User: The target is UPF0102 protein EV666_103256, from Hyphomicrobiales.
Target sequence: MHGRQRPEHNRHLASGARGNRAETMAAWLLRLKGYRILARRFRAGAGEIDLIAARGDVIAFVEVKARRRRDDAAIAITADKQRRIASAARIWLARHPACADRILRLDAVFIGELSWGGLRDASAWPQHLSDIAPLAL
Starting binder, 77 residues: MSSEEALLAAMREALARGDSDAAEQAERLEKAAAALEEEDEDEEEEKEGARDFMKFMQDFLQASPEDKRKFKESLSQ

This is the structural model for those sequences.
């Protein structure tokens, strides 16, 4: 029984592959804005955080949303997703006590169409939205 | 300087100077990206994401001055 991981063994996992590509684009966007990526796909407890990034006094817990257009989708992170992110964030913070006095945010990055028209259609641009939902720690 | 740090620096320079010297910045980006691409440690999906962002940065260099300005302003928010 095979079907683990590698692209050639996982060609039926297209949505997962698009998520990883979008996550990588989001990481480059954040690094371009001066963030340092502290973790990717952090899983703990019942939750998962796509990216954890830092800049200055801020630690951002980032949800990456891969959409065809940014105006197509709810910008909001569902209450259930917020709870799962918070659960994982609490564990991450417990493991990183040096971050105890940082400003903590829940952010989103939208990754839209990956085509020539990206800059001409602002709804398709990669976009970082800071502090888009409460982080209940 | 690592290949990732060099590519990031090239992207930042493209943002700063791409209005006046887009062809030179496009070449610098390609050279930095090629150096990173030769490192054989990443999964194909991660490489595809990096290529996708590089394509976006090359598209930025070819965009109108107004569109370049709009994107750069979005990074400040």
């Amino acid at each position: 029984m095979h079907g683990r991981q590698r692209p050639e063994h996982n060609r039926h996992l297209a949505s997962g592959a698009r998520g990883n590509r979008a996550e990588t684009m989001a990481a480059w966007l954040l690094r371009l804005k001066g963030y340092r990526i502290l973790a990717r796909r952090f899983r703990a407890g019942a939750g998962e955080i796509d990216l954890i990034a830092a800049r200055g006094d801020v630690i951002a817990f980032v949800e990456v949303k891969a959409r065809r257009r940014r105006d197509d989708a709810a910008i909001a992170i569902t209450a259930d997703k917020q709870r799962r992110i918070a659960s994982a964030a609490r564990i991450w913070l417990a493991r990183h006590p040096a971050c105890a006095d940082r400003i903590l945010r829940l952010d989103a990055v939208f990754i839209g169409e990956l085509s020539w028209g990206g800059l001409r259609d602002a709804s398709a641009w990669p976009q970082h939205l800071s502090d888009i939902a409460p982080l209940a720690l | 300087m690592s290949s990732e740090e060099a590519l990031l620096a090239a992207m930042r320079e493209a943002l700063a100077r791409g209005d006046s010297d887009a062809a030179e910045q496009a070449e610098r980006l390609e050279k930095a990206a090629a150096a990173l691409e030769e490192e054989d440690e990443d999964e194909e999906e991660e490489k595809e994401g990096a290529r996708d962002f590089m394509k976006f940065m090359q598209d930025f260099l070819q965009a109108s001055p107004e569109d370049k300005r709009k994107f750069k302003e979005s990074l400040s928010q």
Every structure and every outcome discussed here is computed, scored on a predicted interface, and none of it is measured. Trial 1 is F56A/Q77H. F56 is on the binder's helix 3 and Q77 is in its C-terminal loop. In which direction does the pair shift affinity for the target?

Expert: Downward; predicted affinity drops. F56 lies against the target's L119 and P126, whereas A56 touches only W125. At the other site, Q77 has slight contact with the target's K33 and S130, and H77 adds only a light touch on H128. Losing a large aromatic side chain from a greasy patch probably hurts, but the edits came together, so neither can be blamed alone. The parent stays as it was.

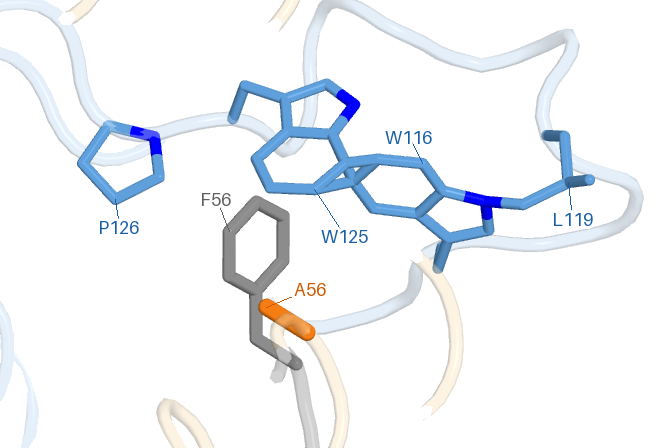
F56A in trial 1, with the old binder side chain in gray, the new one in orange, and the target's W116, L119, W125 and P126 in blue. In every panel, a dashed line is a polar contact in that particular model; the discussion ignores those that don't recur across predictions.

User: Trial 2 is Q62N/K70V, on helices 3 and 4. Would this variant bind better or worse than the parent?

Expert: Neither; it is predicted to be about the same. K70 rests on the target's W125, and V70 has no lasting contact. Position 62 has none before or after. Binder F56 also loses its contact with L119. The lysine's contact with W125 may simply contribute little. The parent is unchanged.

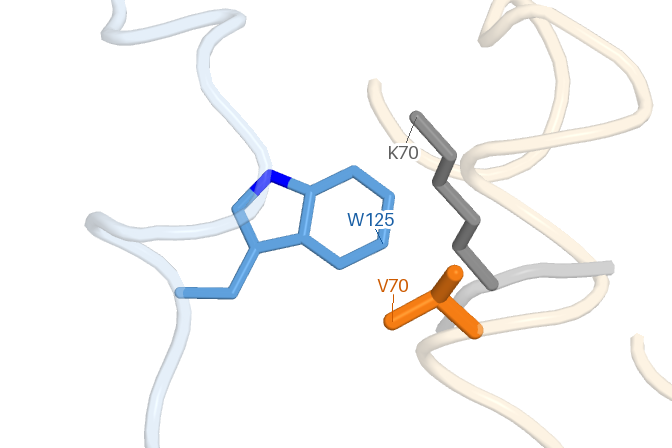
K70V in trial 2, drawn with the target's W125.

User: Trial 3 is R12Q, on helix 1. Would you call the result a stronger or weaker binder?

Expert: Neither; the prediction is comparable to before. The side chain of R12 hydrogen-bonds to the backbone of the target's R31. Q12 gives that up and only grazes R31 and L32. Since the loss costs nothing visible, that hydrogen bond is probably not essential. The edit is not carried forward.

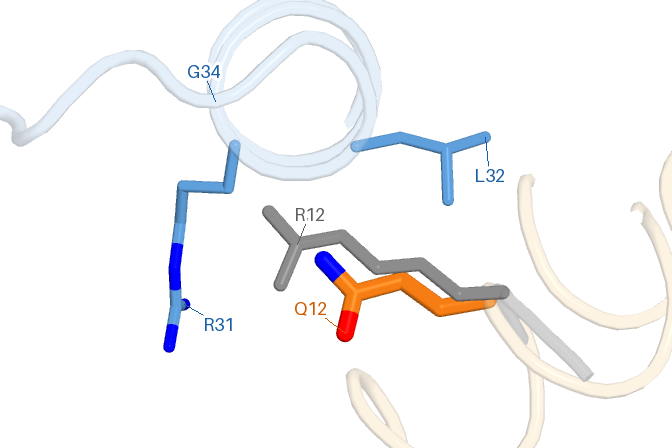
R12Q in trial 3, drawn with the target's R31, L32 and G34.

User: Trial 4 is M11L/L15V, two nonpolar swaps on helix 1. Is binding impaired?

Expert: Not at all; it is predicted to be enhanced. Yet the direct contacts hardly change: position 11 stays on the target's W28, and position 15 stays on L32. Elsewhere, binder L75 gains L32 while L8 loses both W28 and L32. The contacts don't account for the gain, and the trial can't say which edit matters. Both are carried forward, so the parent now has L11 and V15.

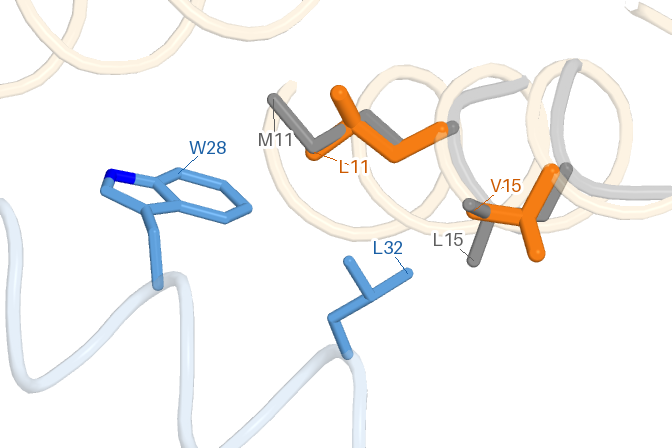
M11L and L15V in trial 4, drawn with the target's W28 and L32.

User: Trial 5 is E46Y, on helix 3. Does it weaken or strengthen binding?

Expert: Neither; predicted binding holds steady. In the parent, E46 makes only glancing contact with the target's T24 and R40. Y46 settles against T24, and binder L8 picks up W28. Tyrosine offers more surface but no negative charge to set near R40, and those effects may offset each other. The parent keeps E46.

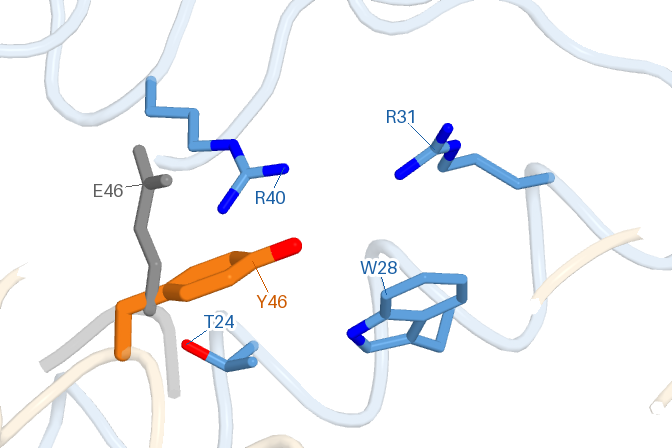
E46Y in trial 5, drawn with the target's T24, W28, R31 and R40.

User: Trial 6 is M57W, also on helix 3. Should this variant bind worse than the parent?

Expert: Yes, far worse, according to the prediction. M57 sits against the target's L32. For W57, the model can't settle on a reliable position, so no replacement contact can be claimed. Tryptophan is much bulkier than methionine, and there may not be room for it here. M57 stays.

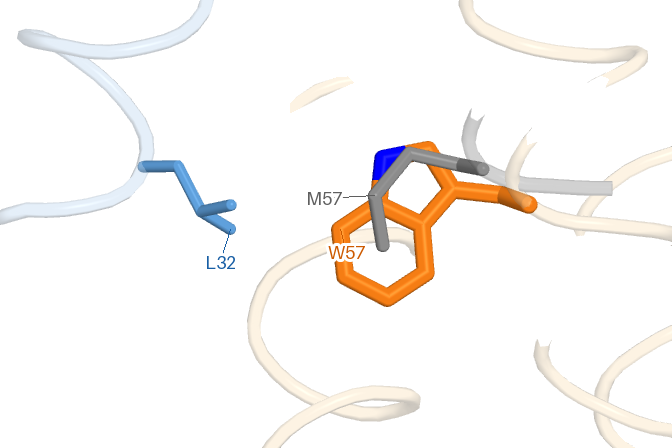
M57W in trial 6, drawn with the target's L32.

User: Trial 7 is D59A, on the same helix. Which way does it shift affinity?

Expert: Upward; predicted affinity rises. D59 has only a light touch on the target's W116. A59 instead rests on L119, and binder L8 regains W28. A small nonpolar side chain probably suits a leucine better than a charged one does. This edit was made alone, so the gain belongs to it. The parent now carries A59 along with L11 and V15.

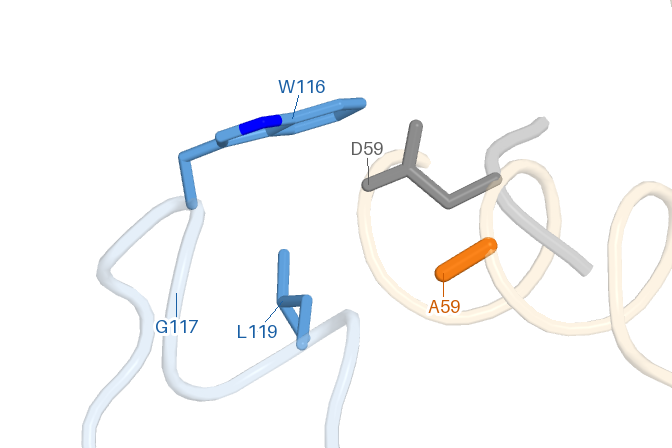
D59A in trial 7, drawn with the target's W116, G117 and L119.

User: Trial 8 is E4S/M54V, on helices 1 and 3. Better or worse than the parent?

Expert: Neither; about the same is the prediction. E4 lies against the target's W28, while S4 hydrogen-bonds to R31 instead. Position 54 has no steady contact with either residue. Binder A50 gains W28, and K55 gains L119. One polar contact may be standing in for the lost packing at position 4. The parent is kept.

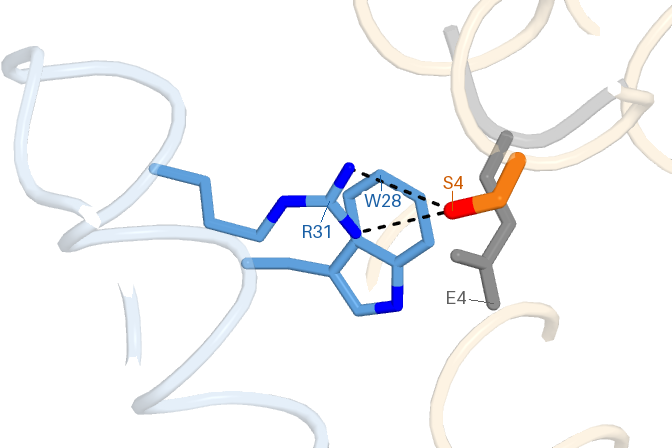
E4S in trial 8, drawn with the target's W28 and R31.

User: Trial 9 is E4D/E46I, again on helices 1 and 3. Stronger or weaker?

Expert: Neither; it is expected to be comparable to the parent. D4 keeps the contact with the target's W28 and adds a salt bridge with R31. Meanwhile E46 gives up its salt bridge with R40, as I46 only brushes T24 and R40. One charge pair gained and one lost may roughly cancel. Neither edit is kept.

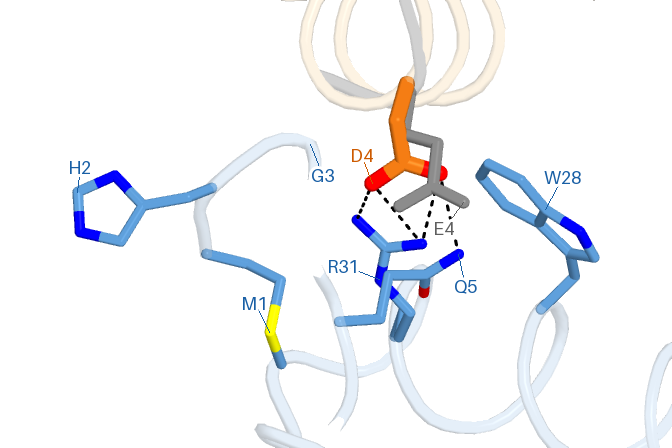
E4D in trial 9, with the old binder laid onto the new pose and the target's M1, H2, G3, Q5, W28 and R31 drawn.

User: Trial 10 is K55Y, on helix 3. Is binding impaired?

Expert: No, it is predicted to be preserved. K55 has only a slight contact with the target's L119. Y55 reaches L114, S115, W116 and L119, and its side chain hydrogen-bonds to the backbone of W116. Binder A59 and Q62 also gain W116. So many new contacts might suggest a gain, but none is predicted, and the contacts don't show why. The parent keeps K55.

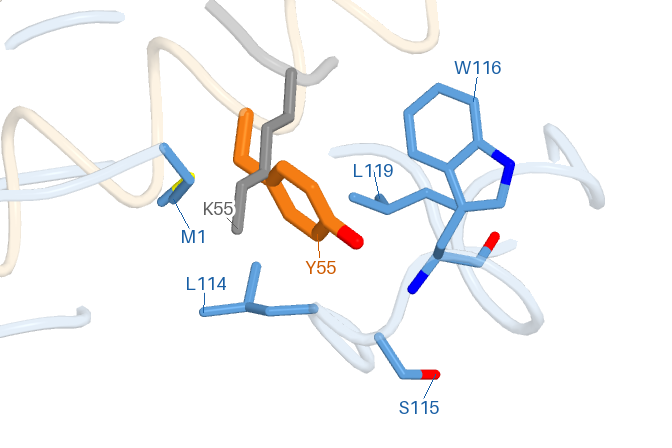
K55Y in trial 10, drawn with the target's M1, L114, S115, W116 and L119.

User: Trial 11 is F56P, returning to the helix 3 phenylalanine. Does it weaken or strengthen binding?

Expert: It weakens it, and the predicted loss is large. F56 now rests on the target's W125 and P126. P56 touches M25, L119 and P126. Binder E46 gains contacts with W28 and R31, but E45 loses A17, D67 loses W125 and F71 loses L29. Proline has no aromatic ring and fits poorly inside a helix, which probably explains the damage. F56 remains.

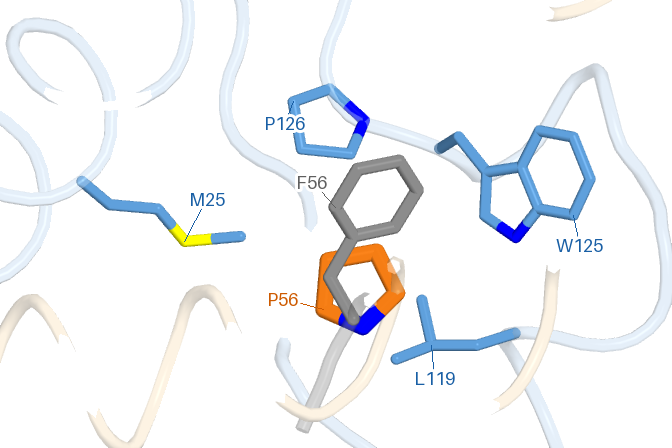
F56P in trial 11, drawn with the target's M25, L119, W125 and P126.

User: Trial 12 is V15M, at a helix 1 position already edited once. Should it bind worse than the parent?

Expert: Yes, worse, by the prediction. Both V15 and M15 rest on the target's L32, so the direct contact survives. What goes is the contact between binder F71 and that same leucine. The longer methionine may crowd this spot, though the contacts give only a partial explanation. V15 stays.

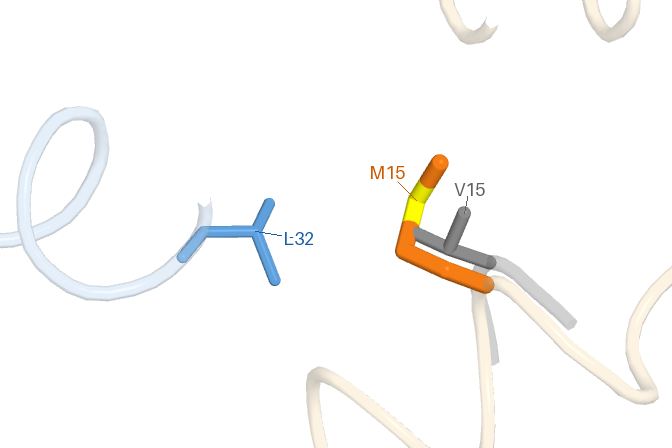
V15M in trial 12, drawn with the target's L32.

User: Trial 13 is F53Y/F56V, both on helix 3. Which direction does affinity take?

Expert: Sharply downward, as predicted. F53 nestles among the target's M25, W28, L29 and L32, and F56 covers W125 and P126. After the edits, the model can't place either side chain reliably. Tyrosine brings a polar group to a nonpolar site, and valine lacks a ring; either change could be harmful, and the trial doesn't separate them. Both phenylalanines stay.

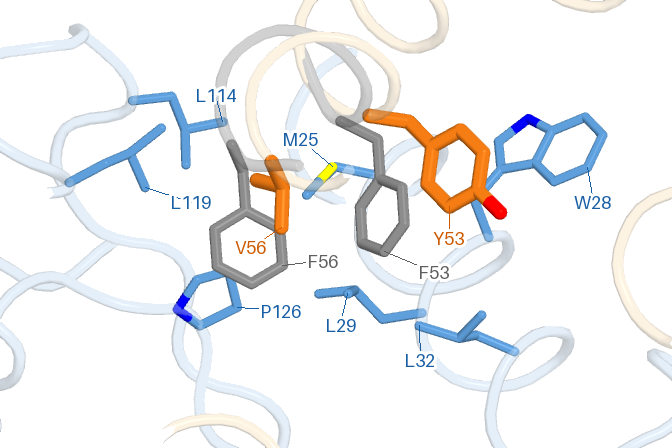
F53Y and F56V in trial 13, drawn with the target's M25, W28, L29, L32, L114, L119 and P126.

User: Trial 14 is R12K/Q77E, on helix 1 and in the C-terminal loop. Better or worse than the parent?

Expert: Neither; predicted binding is about the same. K12 stays against the target's L32 but loses the side chain's hydrogen bond to the backbone of R31. Q77 loses a hydrogen bond from its own backbone to R55, leaving E77 with light contact to R55 and K33. Binder E45 also loses A17. As with R12Q, the arginine's hydrogen bond seems dispensable. The parent is unchanged.

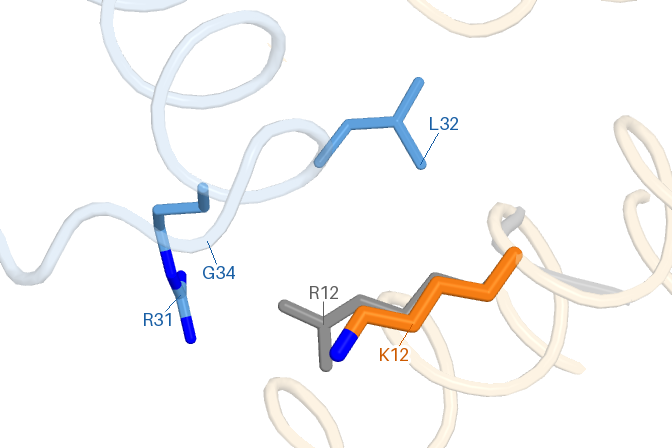
R12K in trial 14, drawn with the target's R31, L32 and G34.

User: Trial 15 is F56W, one aromatic for another. Stronger or weaker?

Expert: Weaker, by the prediction. W56 rests on the same target residues as F56, W125 and P126. The losses are at neighboring positions: binder D67 leaves W125, and F71 leaves L32. The larger ring system may push its surroundings out of place. The parent keeps F56.

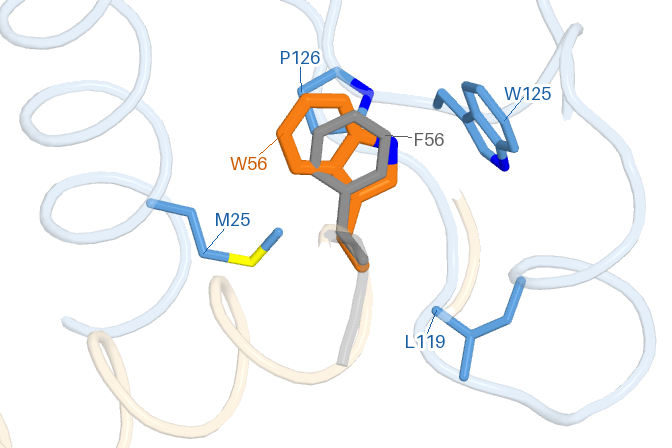
F56W in trial 15, drawn with the target's M25, L119, W125 and P126.

User: Trial 16 is F56H/F60L, one helical turn apart on helix 3. Is binding impaired?

Expert: Yes, and severely, by the prediction. H56 actually touches more of the target, namely M25, L114, W125 and P126, and its side chain hydrogen-bonds to the backbone of A124. But F60 had rested on W125, and L60 only skims L119. Binder E48 gains a salt bridge with R21, while D52 loses L114, A63 loses W125 and D67 loses A122. A more polar ring at 56 and a missing ring at 60 may both contribute; their shares are unknown. Both phenylalanines remain.

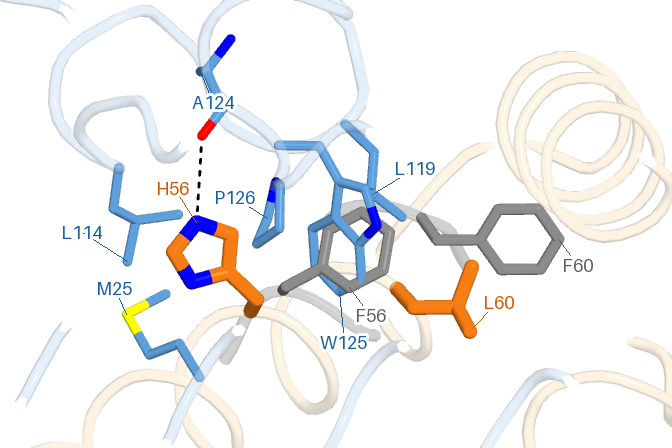
F56H and F60L in trial 16, drawn with the target's M25, L114, L119, A124, W125 and P126.

User: Trial 17 is L8M/E46N, on helices 1 and 3. Does it weaken or strengthen binding?

Expert: Neither; the prediction is steady. M8 keeps L8's contacts with the target's W28 and R31 and adds L32. N46 trades the salt bridge with R40 for a hydrogen bond to T24. Binder F56 gains L119, and A59 gains W116. Both swaps preserve the general character of the contacts, which may be why little changes. Neither is adopted.

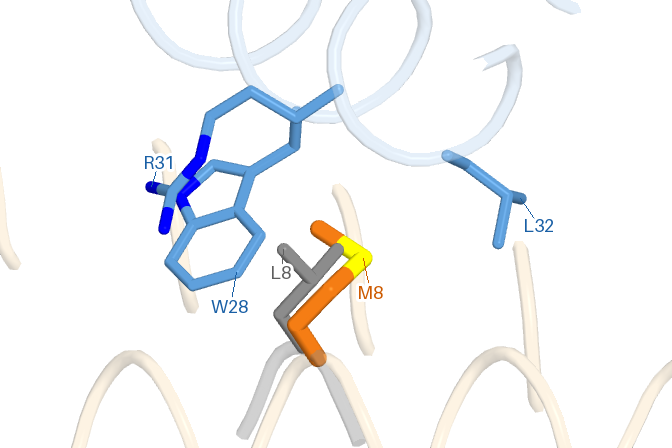
L8M in trial 17, drawn with the target's W28, R31 and L32.

User: Trial 18 is E48D/G49H, neighbors on helix 3. Should this variant bind worse than the parent?

Expert: Yes, worse is the prediction. E48 lies along the target's R21, and the shorter D48 makes no steady contact. H49 does better than G49 locally, resting on R21 and T24 with a hydrogen bond to T24. However, binder E4 loses W28, and E45 loses A17 and N20, while F56 gains L119. The bulk of histidine may disturb the fit, but the edits can't be separated. The parent stands.

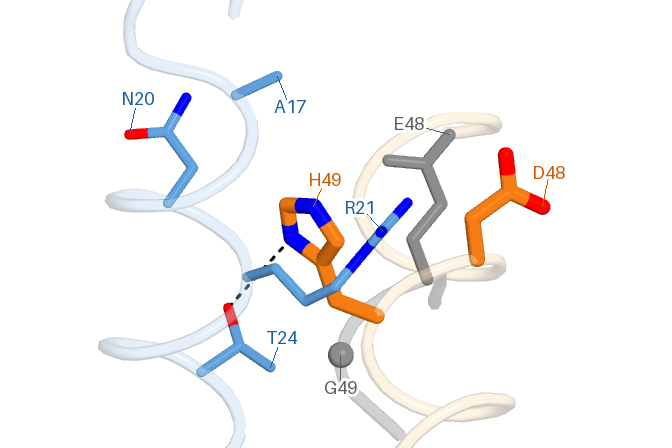
G49H and E48D in trial 18, drawn with the target's A17, N20, R21 and T24.

User: Which design is the overall best, then?

Expert: The parent from trial 7, which is the starting binder plus M11L, L15V and D59A. It is predicted to bind better than the start.
Best design: MSSEEALLAALREAVARGDSDAAEQAERLEKAAAALEEEDEDEEEEKEGARDFMKFMQAFLQASPEDKRKFKESLSQ

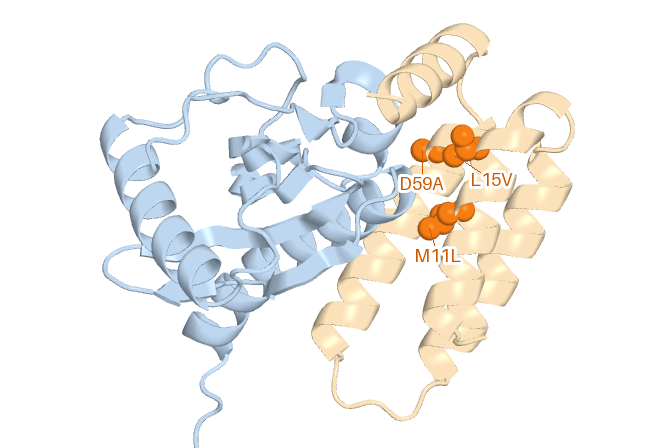
The whole final complex, with the target in pale blue, the binder in pale orange, and the side chains that differ from the start as orange spheres.

User: What does this target want from a binder?

Expert: The predictions favor a nonpolar core with charged residues around it. On helix 1, L7, L8 and L11 cover the target's W28, and V15 meets L32; methionine at 15 is predicted to be worse. On helix 3, F53 fills the space among M25, W28, L29 and L32, and F56 and F60 face W125. Position 56 is the most demanding: every replacement tried, whether alanine, proline, valine, histidine or tryptophan, came out worse, though only proline and tryptophan were tested alone. Keep phenylalanine there. Keep F53 and F60 too, with less certainty, since each was changed only alongside F56.

Position 59 favors a small nonpolar residue over aspartate, and position 57 should not take tryptophan. Around the rim, acidic residues suit the target's basic R21 and R40, but positions 4, 12 and 46 tolerate several side chains with little predicted change. E48 and G49 are best left alone, because changing them together is predicted to hurt. Finally, don't judge an edit by its new contacts alone: K55Y gains many without a predicted benefit, and F56H/F60L gains some while losing badly.